Antibody variants against a DUF1488 domain-containing protein

The target was a DUF1488 domain-containing protein from Gammaproteobacteria, possibly a single domain of it.

Target sequence: MEFEDAASWDDKFSGVKFAAKAAGKRYIFAVSRSALIDFFQTADTKEQAFLNFEENRSRFERLATRRVVEEKLPHDDGPIVITYLICIEYQL

Its binding site was largely helical, with contributions from strands and loops. The binder was an antibody Fv.

Starting design: VH: QVQLVQSGAEVKKPGSSVKVSCKASGGSSFLRYSHWVRQAPGQGLEWMGEIDLTSGDTDYNQRFKGRVTITADESTSTAYMELSSLRSEDTAVYYCARTYGPRRSGPITIWGQGTLVTVSS VL: DIVMTQTPLSLSVTPGQPASISCRSSQSLDDSWSEIYLHWYLQKPGQSPQLLIYEGPNRFSGVPDRFSGSGSGTDFTLKISRVEAEDVGVYYCMQTYQSPETFGQGTKLEIK

Modelled complex:
Amino acid sequence: MEFEDAASWDDKFSGVKFAAKAAGKRYIFAVSRSALIDFFQTADTKEQAFLNFEENRSRFERLATRRVVEEKLPHDDGPIVITYLICIEYQL
Amino acid sequence: QVQLVQSGAEVKKPGSSVKVSCKASGGSSFLRYSHWVRQAPGQGLEWMGEIDLTSGDTDYNQRFKGRVTITADESTSTAYMELSSLRSEDTAVYYCARTYGPRRSGPITIWGQGTLVTVSS
Amino acid sequence: DIVMTQTPLSLSVTPGQPASISCRSSQSLDDSWSEIYLHWYLQKPGQSPQLLIYEGPNRFSGVPDRFSGSGSGTDFTLKISRVEAEDVGVYYCMQTYQSPETFGQGTKLEIK
């Protein structure tokens, strides 16, 4: 997968969205605030959650790739959500 | 995968106590809260209490009025639930269960096989 | 204590047809970050409960996509788009917003 450089906070989701392309298809991923805060056990702020994502971005990108491949997830059924339990399951 | 294996079924007389064990195979630092839930025959699920495996702090459902004691032994990856002053209405299947993560508010993700405790004269 | 009320308490469904189960809480299960402390479990005959849906709409690993959860605040719904024979059992909603944790009464799903 080729990940786009941009990542942004989505207030409605309360988490970080990022995207990748593969085989002409665009996948959108969303990392929940609880995944970012609880997994890294940091201060519960938007700013800290975004820093946790940025400092660990390559780990989230590898996880996102594994999820799409192993679960055969579609690109067009809304954002692929990465929760705390997903982080545990995929050994972030 | 982590599995929870509980001690075997027990038959108890009214007024006695029972202690059910729950051993986690594979042990994980992410399995932080151990819960106990019971189910009387033909009935729904009832939360009894929990222990934070990292601090030893407990929280009990007040419906049991101090009859329940939950403990854990980190060296054996085993949690215990003791219910005292047994009554016939305590006849139930007792489940241990675990929550991932630092928050007690997370979902229970892993359940033991259950332990039938029968209280009869 | 937060009271969890499930409706219906029993369902009889023809295979391939949809099913819908409602769970209502006596107070909101959302926090100030819009995270939802409502989970769904299935207990198949003779088995321990198993997690289906967690923290609102999230499907647990290995759960078929015919299962979906929705709702917020005090009103929550579990839907099965096409019921299969393996879906037989009792469905429970559970809140973990505050102690003591509480379950709904259960909804028994049968194949007719």

On the target, the site included hydrophobic helix residues (Phe39, Tyr84, Leu85, Ile88) and charged ones (Arg33, Asp38, Glu89). Binder residues carry H: or L: for the heavy or light chain, and target residues have no prefix. Numbering is sequential along each chain. All structures and binding outcomes here were predicted by computer, not measured.

1. Replacing L:Tyr54 with Ile, in the framework, made the modelled interface deteriorate sharply from the start. The tyrosine had hydrogen-bonded to Thr83 and rested against Thr83 and Leu85. Isoleucine has neither ring nor hydroxyl, but this design gave no reliable binding pose in which to trace the loss.

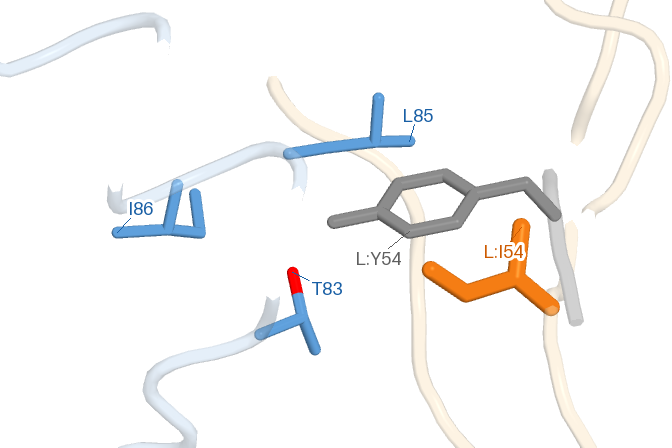
L:Tyr54 to Ile, with the old side chain in gray, the new in orange, and target Thr83, Leu85 and Ile86 in blue. Here and below, any dashes link polar atoms that lie close in one sampled model; some don't hold up in repeat predictions, and the text doesn't count them.

2. L:Asn58 to Phe, in CDR-L2, ranked better than the start. Asparagine had only grazed Val81 and Thr83, whereas the phenyl ring lay against both, probably covering more of their nonpolar surface. This became the best design so far.

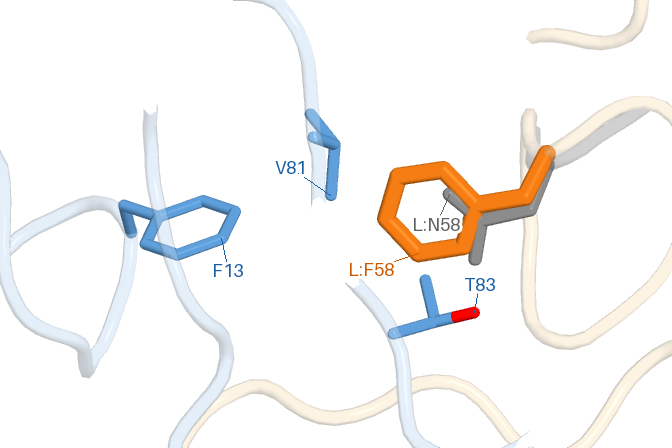
L:Asn58 to Phe, with target Phe13, Val81 and Thr83.

3. With L:Tyr54 to Arg, predicted affinity fell far below that of the best design so far. The model could not place this antibody with confidence. Arginine can donate hydrogen bonds, but a flexible, charged chain was presumably a poor substitute for a ring beside Thr83 and Leu85.

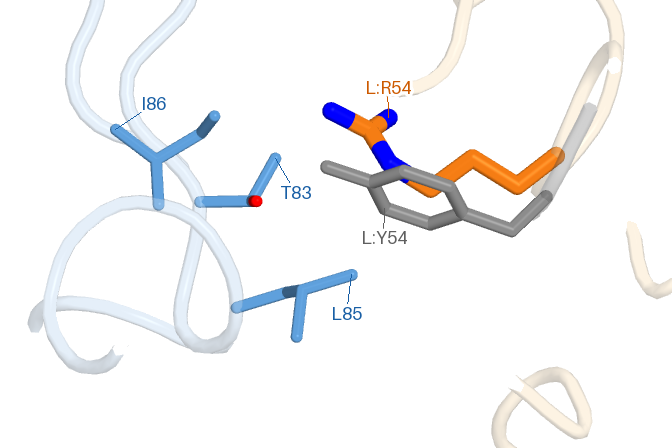
L:Tyr54 to Arg, with target Thr83, Leu85 and Ile86.

4. H:Pro102 to Met, in CDR-H3, ranked far worse. Proline had sat against Asp38 and Tyr84, and no dependable pose emerged with methionine. The compact ring may have both fitted that surface and held the loop in shape.

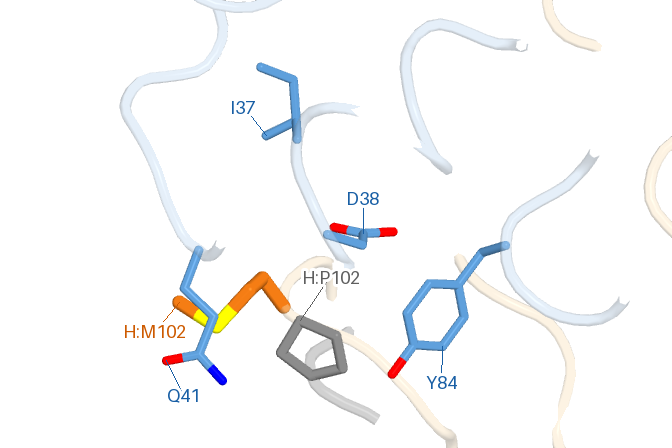
H:Pro102 to Met, with target Ile37, Asp38, Gln41 and Tyr84.

5. H:Pro107 to Gly, further along CDR-H3, was much less likely to bind, by the model. This proline had only brushed Leu85, so lost contact hardly explained why the pose became uncertain. Glycine frees the backbone where proline restrains it, which suggested a role in loop shape.

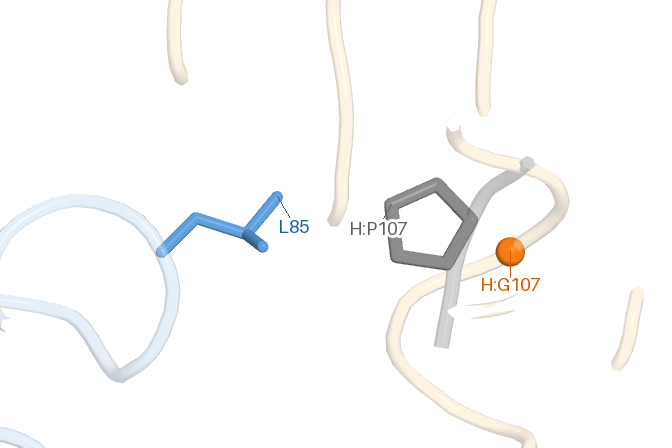
H:Pro107 to Gly, with target Leu85.

6. Changing H:Gly101 to Pro, also in CDR-H3, lowered predicted affinity. Glycine's backbone hydrogen bond to Tyr84 gave way to simple packing, and H:Phe30 lost contact with Ile88. Proline lacks an amide hydrogen and permits few backbone angles, either of which could have cost that bond.

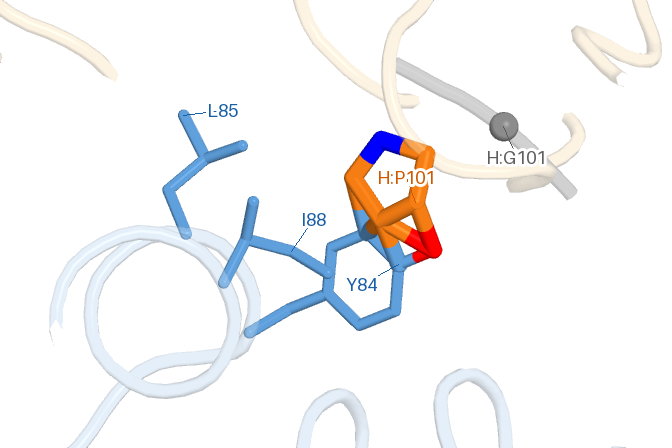
H:Gly101 to Pro, with target Tyr84, Leu85 and Ile88.

7. After L:Ser34 to Asn, in CDR-L1, the modelled interface improved greatly. Serine had made no consistent contact, while asparagine hydrogen-bonded to the backbone of Lys12, and neighbouring L:Trp33 gained contact with Ser14. The longer amide side chain apparently bridged a gap to this target loop. The replacement joined L:Phe58 in the best design so far.

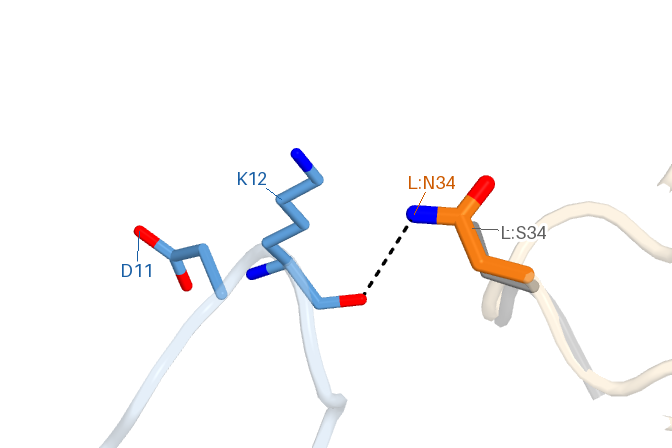
L:Ser34 to Asn, with target Asp11 and Lys12.

8. H:Phe30 to Arg, in CDR-H1, raised predicted affinity. Like phenylalanine, arginine lay against Phe39 and Ile88, but it added hydrogen bonds to Tyr84 and the backbone of Phe39. Its hydrocarbon stem seemed to preserve the packing while its tip found polar partners. It too was carried forward.

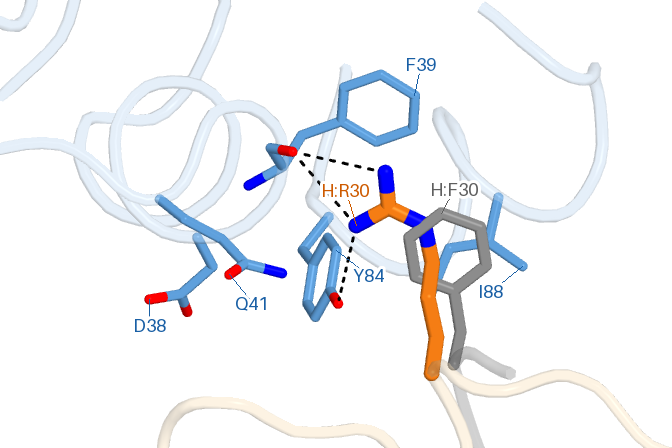
H:Phe30 to Arg, with target Asp38, Phe39, Gln41, Tyr84 and Ile88.

9. The design with H:Arg103 to Lys, in CDR-H3, was expected to be a weaker binder. Lysine still touched Asp38 but lost the salt bridge to it. That apparently outweighed relief from the nearby positive charge of target Arg33, perhaps because arginine's broad guanidinium group pairs more readily with a carboxylate.

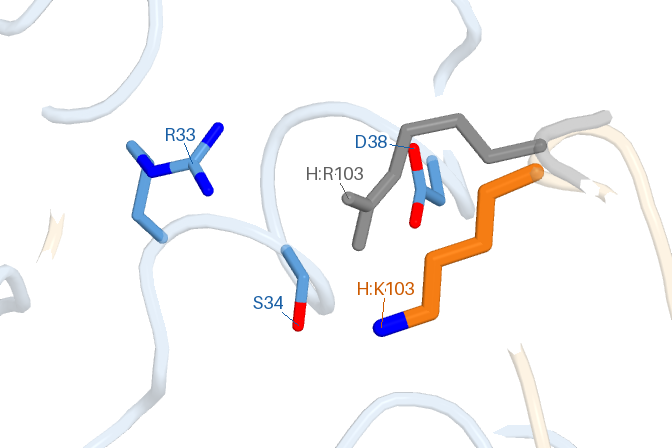
H:Arg103 to Lys, with target Arg33, Ser34 and Asp38.

10. H:Tyr100 to Gly, in CDR-H3, brought a steep fall in predicted affinity. The ring had covered Leu85 and Ile88, whereas glycine scarcely reached Tyr84 and Leu85. H:Arg30 lost its hold on Phe39 and H:Gly101 its bond to Tyr84, although H:Arg103 gained contact with target Ser34. The tyrosine therefore seemed to support its neighbours too.

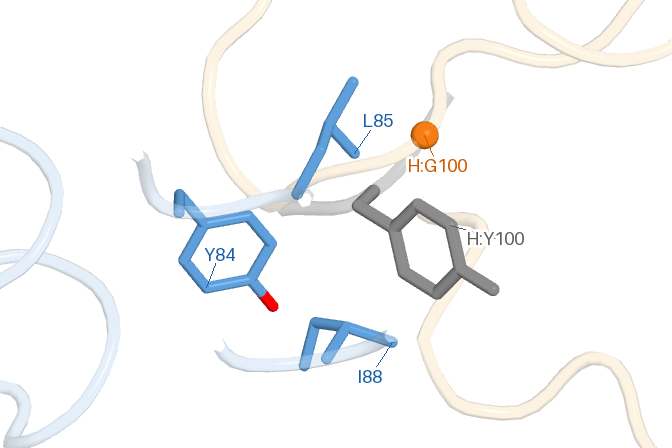
H:Tyr100 to Gly, with target Tyr84, Leu85 and Ile88.

11. L:Phe58 to Lys ranked far worse than the best design so far. Lysine kept the contact with Thr83 but not Val81, plausibly because a slender, charged chain covers nonpolar surface poorly. In CDR-L1, L:Trp33 no longer packed against Ser14, and L:Asn34 lost its bond to Lys12.

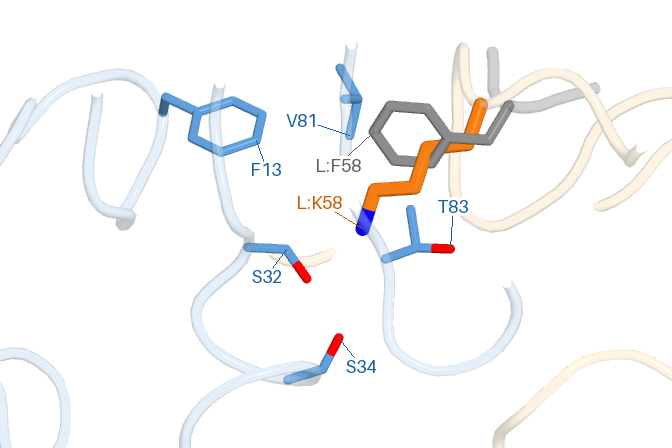
L:Phe58 to Lys, with target Phe13, Ser32, Ser34, Val81 and Thr83.

12. With L:Tyr54 to Gln, the modelled interface deteriorated severely. Glutamine retained the hydrogen bond to Thr83 and the packing against Thr83 and Leu85, so the contacts did not explain the result. Taken with isoleucine and arginine, it suggested that tyrosine's broad, rigid ring mattered.

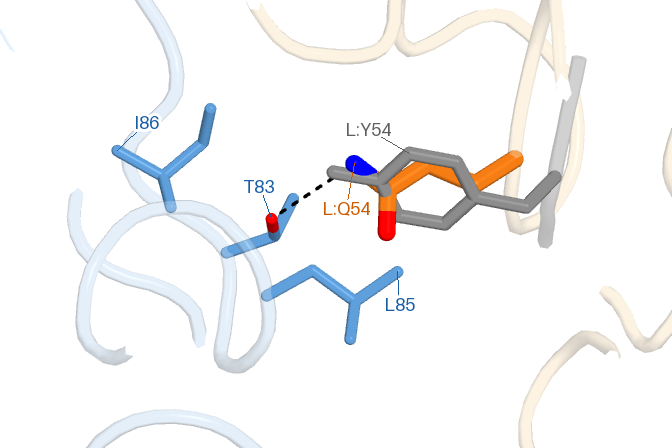
L:Tyr54 to Gln, with target Thr83, Leu85 and Ile86.

13. H:Tyr100 to Leu left the antibody less likely to bind, by the model. Leucine still met Leu85 and Ile88, and H:Arg103 gained a salt bridge to Asp44, but the hydrogen bonds from H:Arg30 to Phe39 and H:Gly101 to Tyr84 disappeared. A smaller hydrophobic group seemed to do only part of tyrosine's job.

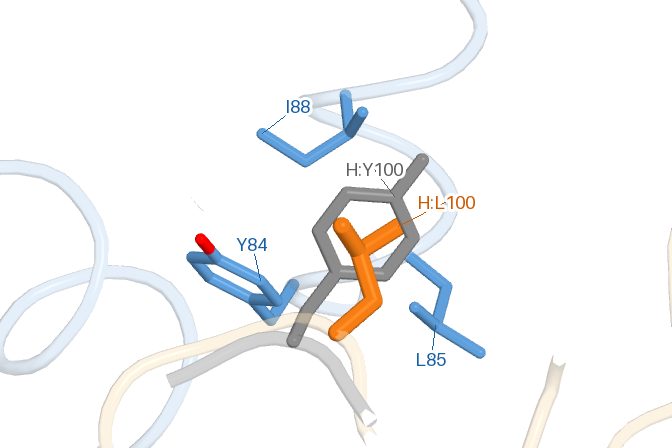
H:Tyr100 to Leu, with target Tyr84, Leu85 and Ile88.

14. On changing L:Phe58 to Glu, predicted affinity fell. Glutamate touched Val81 and Thr83 just as phenylalanine had, so the contacts alone gave no reason. One possibility was the cost of stripping water from a carboxylate beside valine.

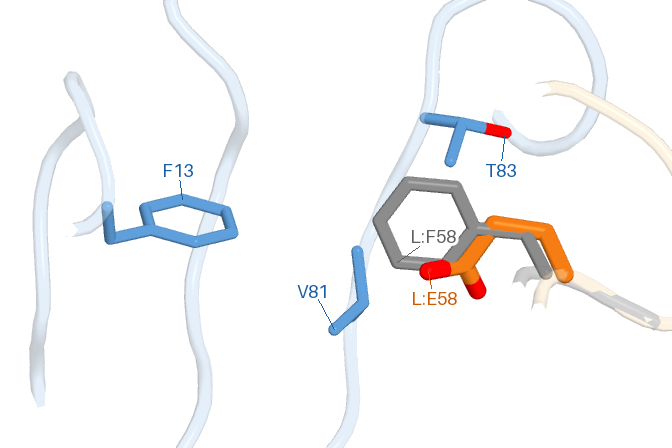
L:Phe58 to Glu, with target Phe13, Val81 and Thr83.

15. L:Trp33 to Arg, in CDR-L1, was expected to give a much weaker binder. Arginine kept the backbone hydrogen bond to Ser14 and gained a salt bridge with Asp44, but stopped packing against Ser14 and put a positive charge beside target Arg33, where the indole had rested. L:Glu35 lost its salt bridge to that residue, and H:Arg30 its bond to Phe39. Repulsion and lost contacts probably outweighed the new pairing, even though H:Arg103 was no longer close to target Arg33.

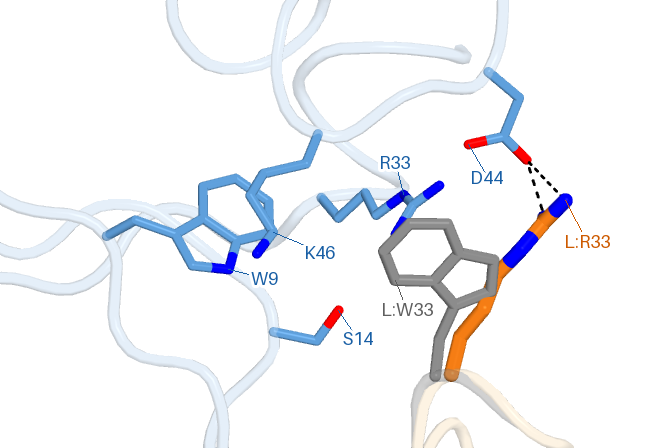
L:Trp33 to Arg, with target Trp9, Ser14, Arg33, Asp44 and Lys46.

16. H:Tyr100 to Ser ranked far worse. Serine gave up the packing against Leu85 and Ile88 and only skimmed Tyr84 and Leu85. The hydrogen bonds from H:Arg30 to Phe39 and H:Gly101 to Tyr84 were again lost. A hydroxyl without the ring's bulk appeared insufficient.

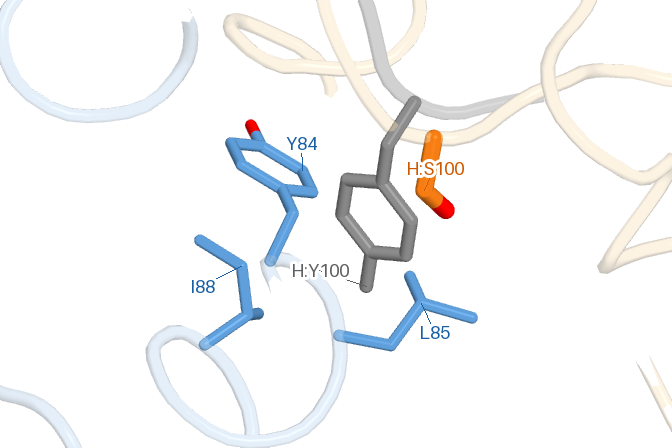
H:Tyr100 to Ser, with target Tyr84, Leu85 and Ile88.

The best overall was design 8, combining L:Asn58 to Phe, L:Ser34 to Asn and H:Phe30 to Arg. It ranked far better than the start, and its interface was predicted with confidence.

Final design: VH: QVQLVQSGAEVKKPGSSVKVSCKASGGSSRLRYSHWVRQAPGQGLEWMGEIDLTSGDTDYNQRFKGRVTITADESTSTAYMELSSLRSEDTAVYYCARTYGPRRSGPITIWGQGTLVTVSS VL: DIVMTQTPLSLSVTPGQPASISCRSSQSLDDSWNEIYLHWYLQKPGQSPQLLIYEGPFRFSGVPDRFSGSGSGTDFTLKISRVEAEDVGVYYCMQTYQSPETFGQGTKLEIK

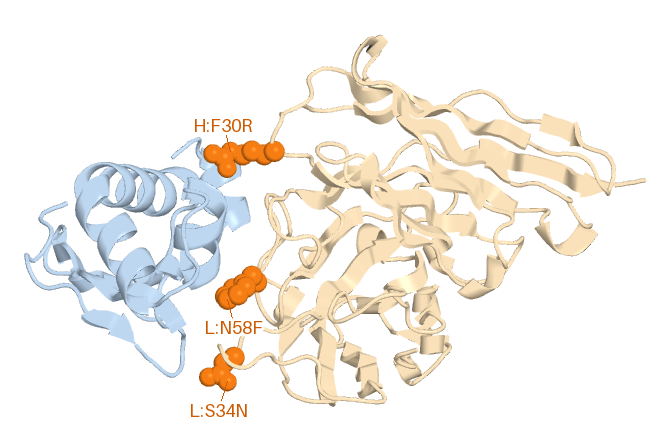
The final complex, with the target in pale blue, the binder in pale orange, and side chains that differ from the start as orange spheres.

Against this target, the predictions favored aromatic side chains over the patch formed by Val81, Thr83, Leu85 and Ile88. H:Tyr100, L:Tyr54 and L:Phe58 each outranked every alternative tried. H:Thr109 and L:Phe60 also touched Leu85, and L:Ser61 hydrogen-bonded to Glu89, though these were never varied.

Elsewhere, they favored polar side chains able to reach the target's backbone, as L:Asn34 did at Lys12 and H:Arg30 at Phe39, along with H:Arg103 to pair with Asp38. In the best design, target Arg33 met the ring of L:Trp33 and formed salt bridges with L:Asp31 and L:Glu35.

The predictions disfavored shrinking H:Tyr100, exchanging L:Tyr54 or L:Phe58 for nonaromatic side chains, and adding positive charge beside target Arg33. They also favored leaving H:Gly101, H:Pro102 and H:Pro107 in place, probably because these set the shape of CDR-H3.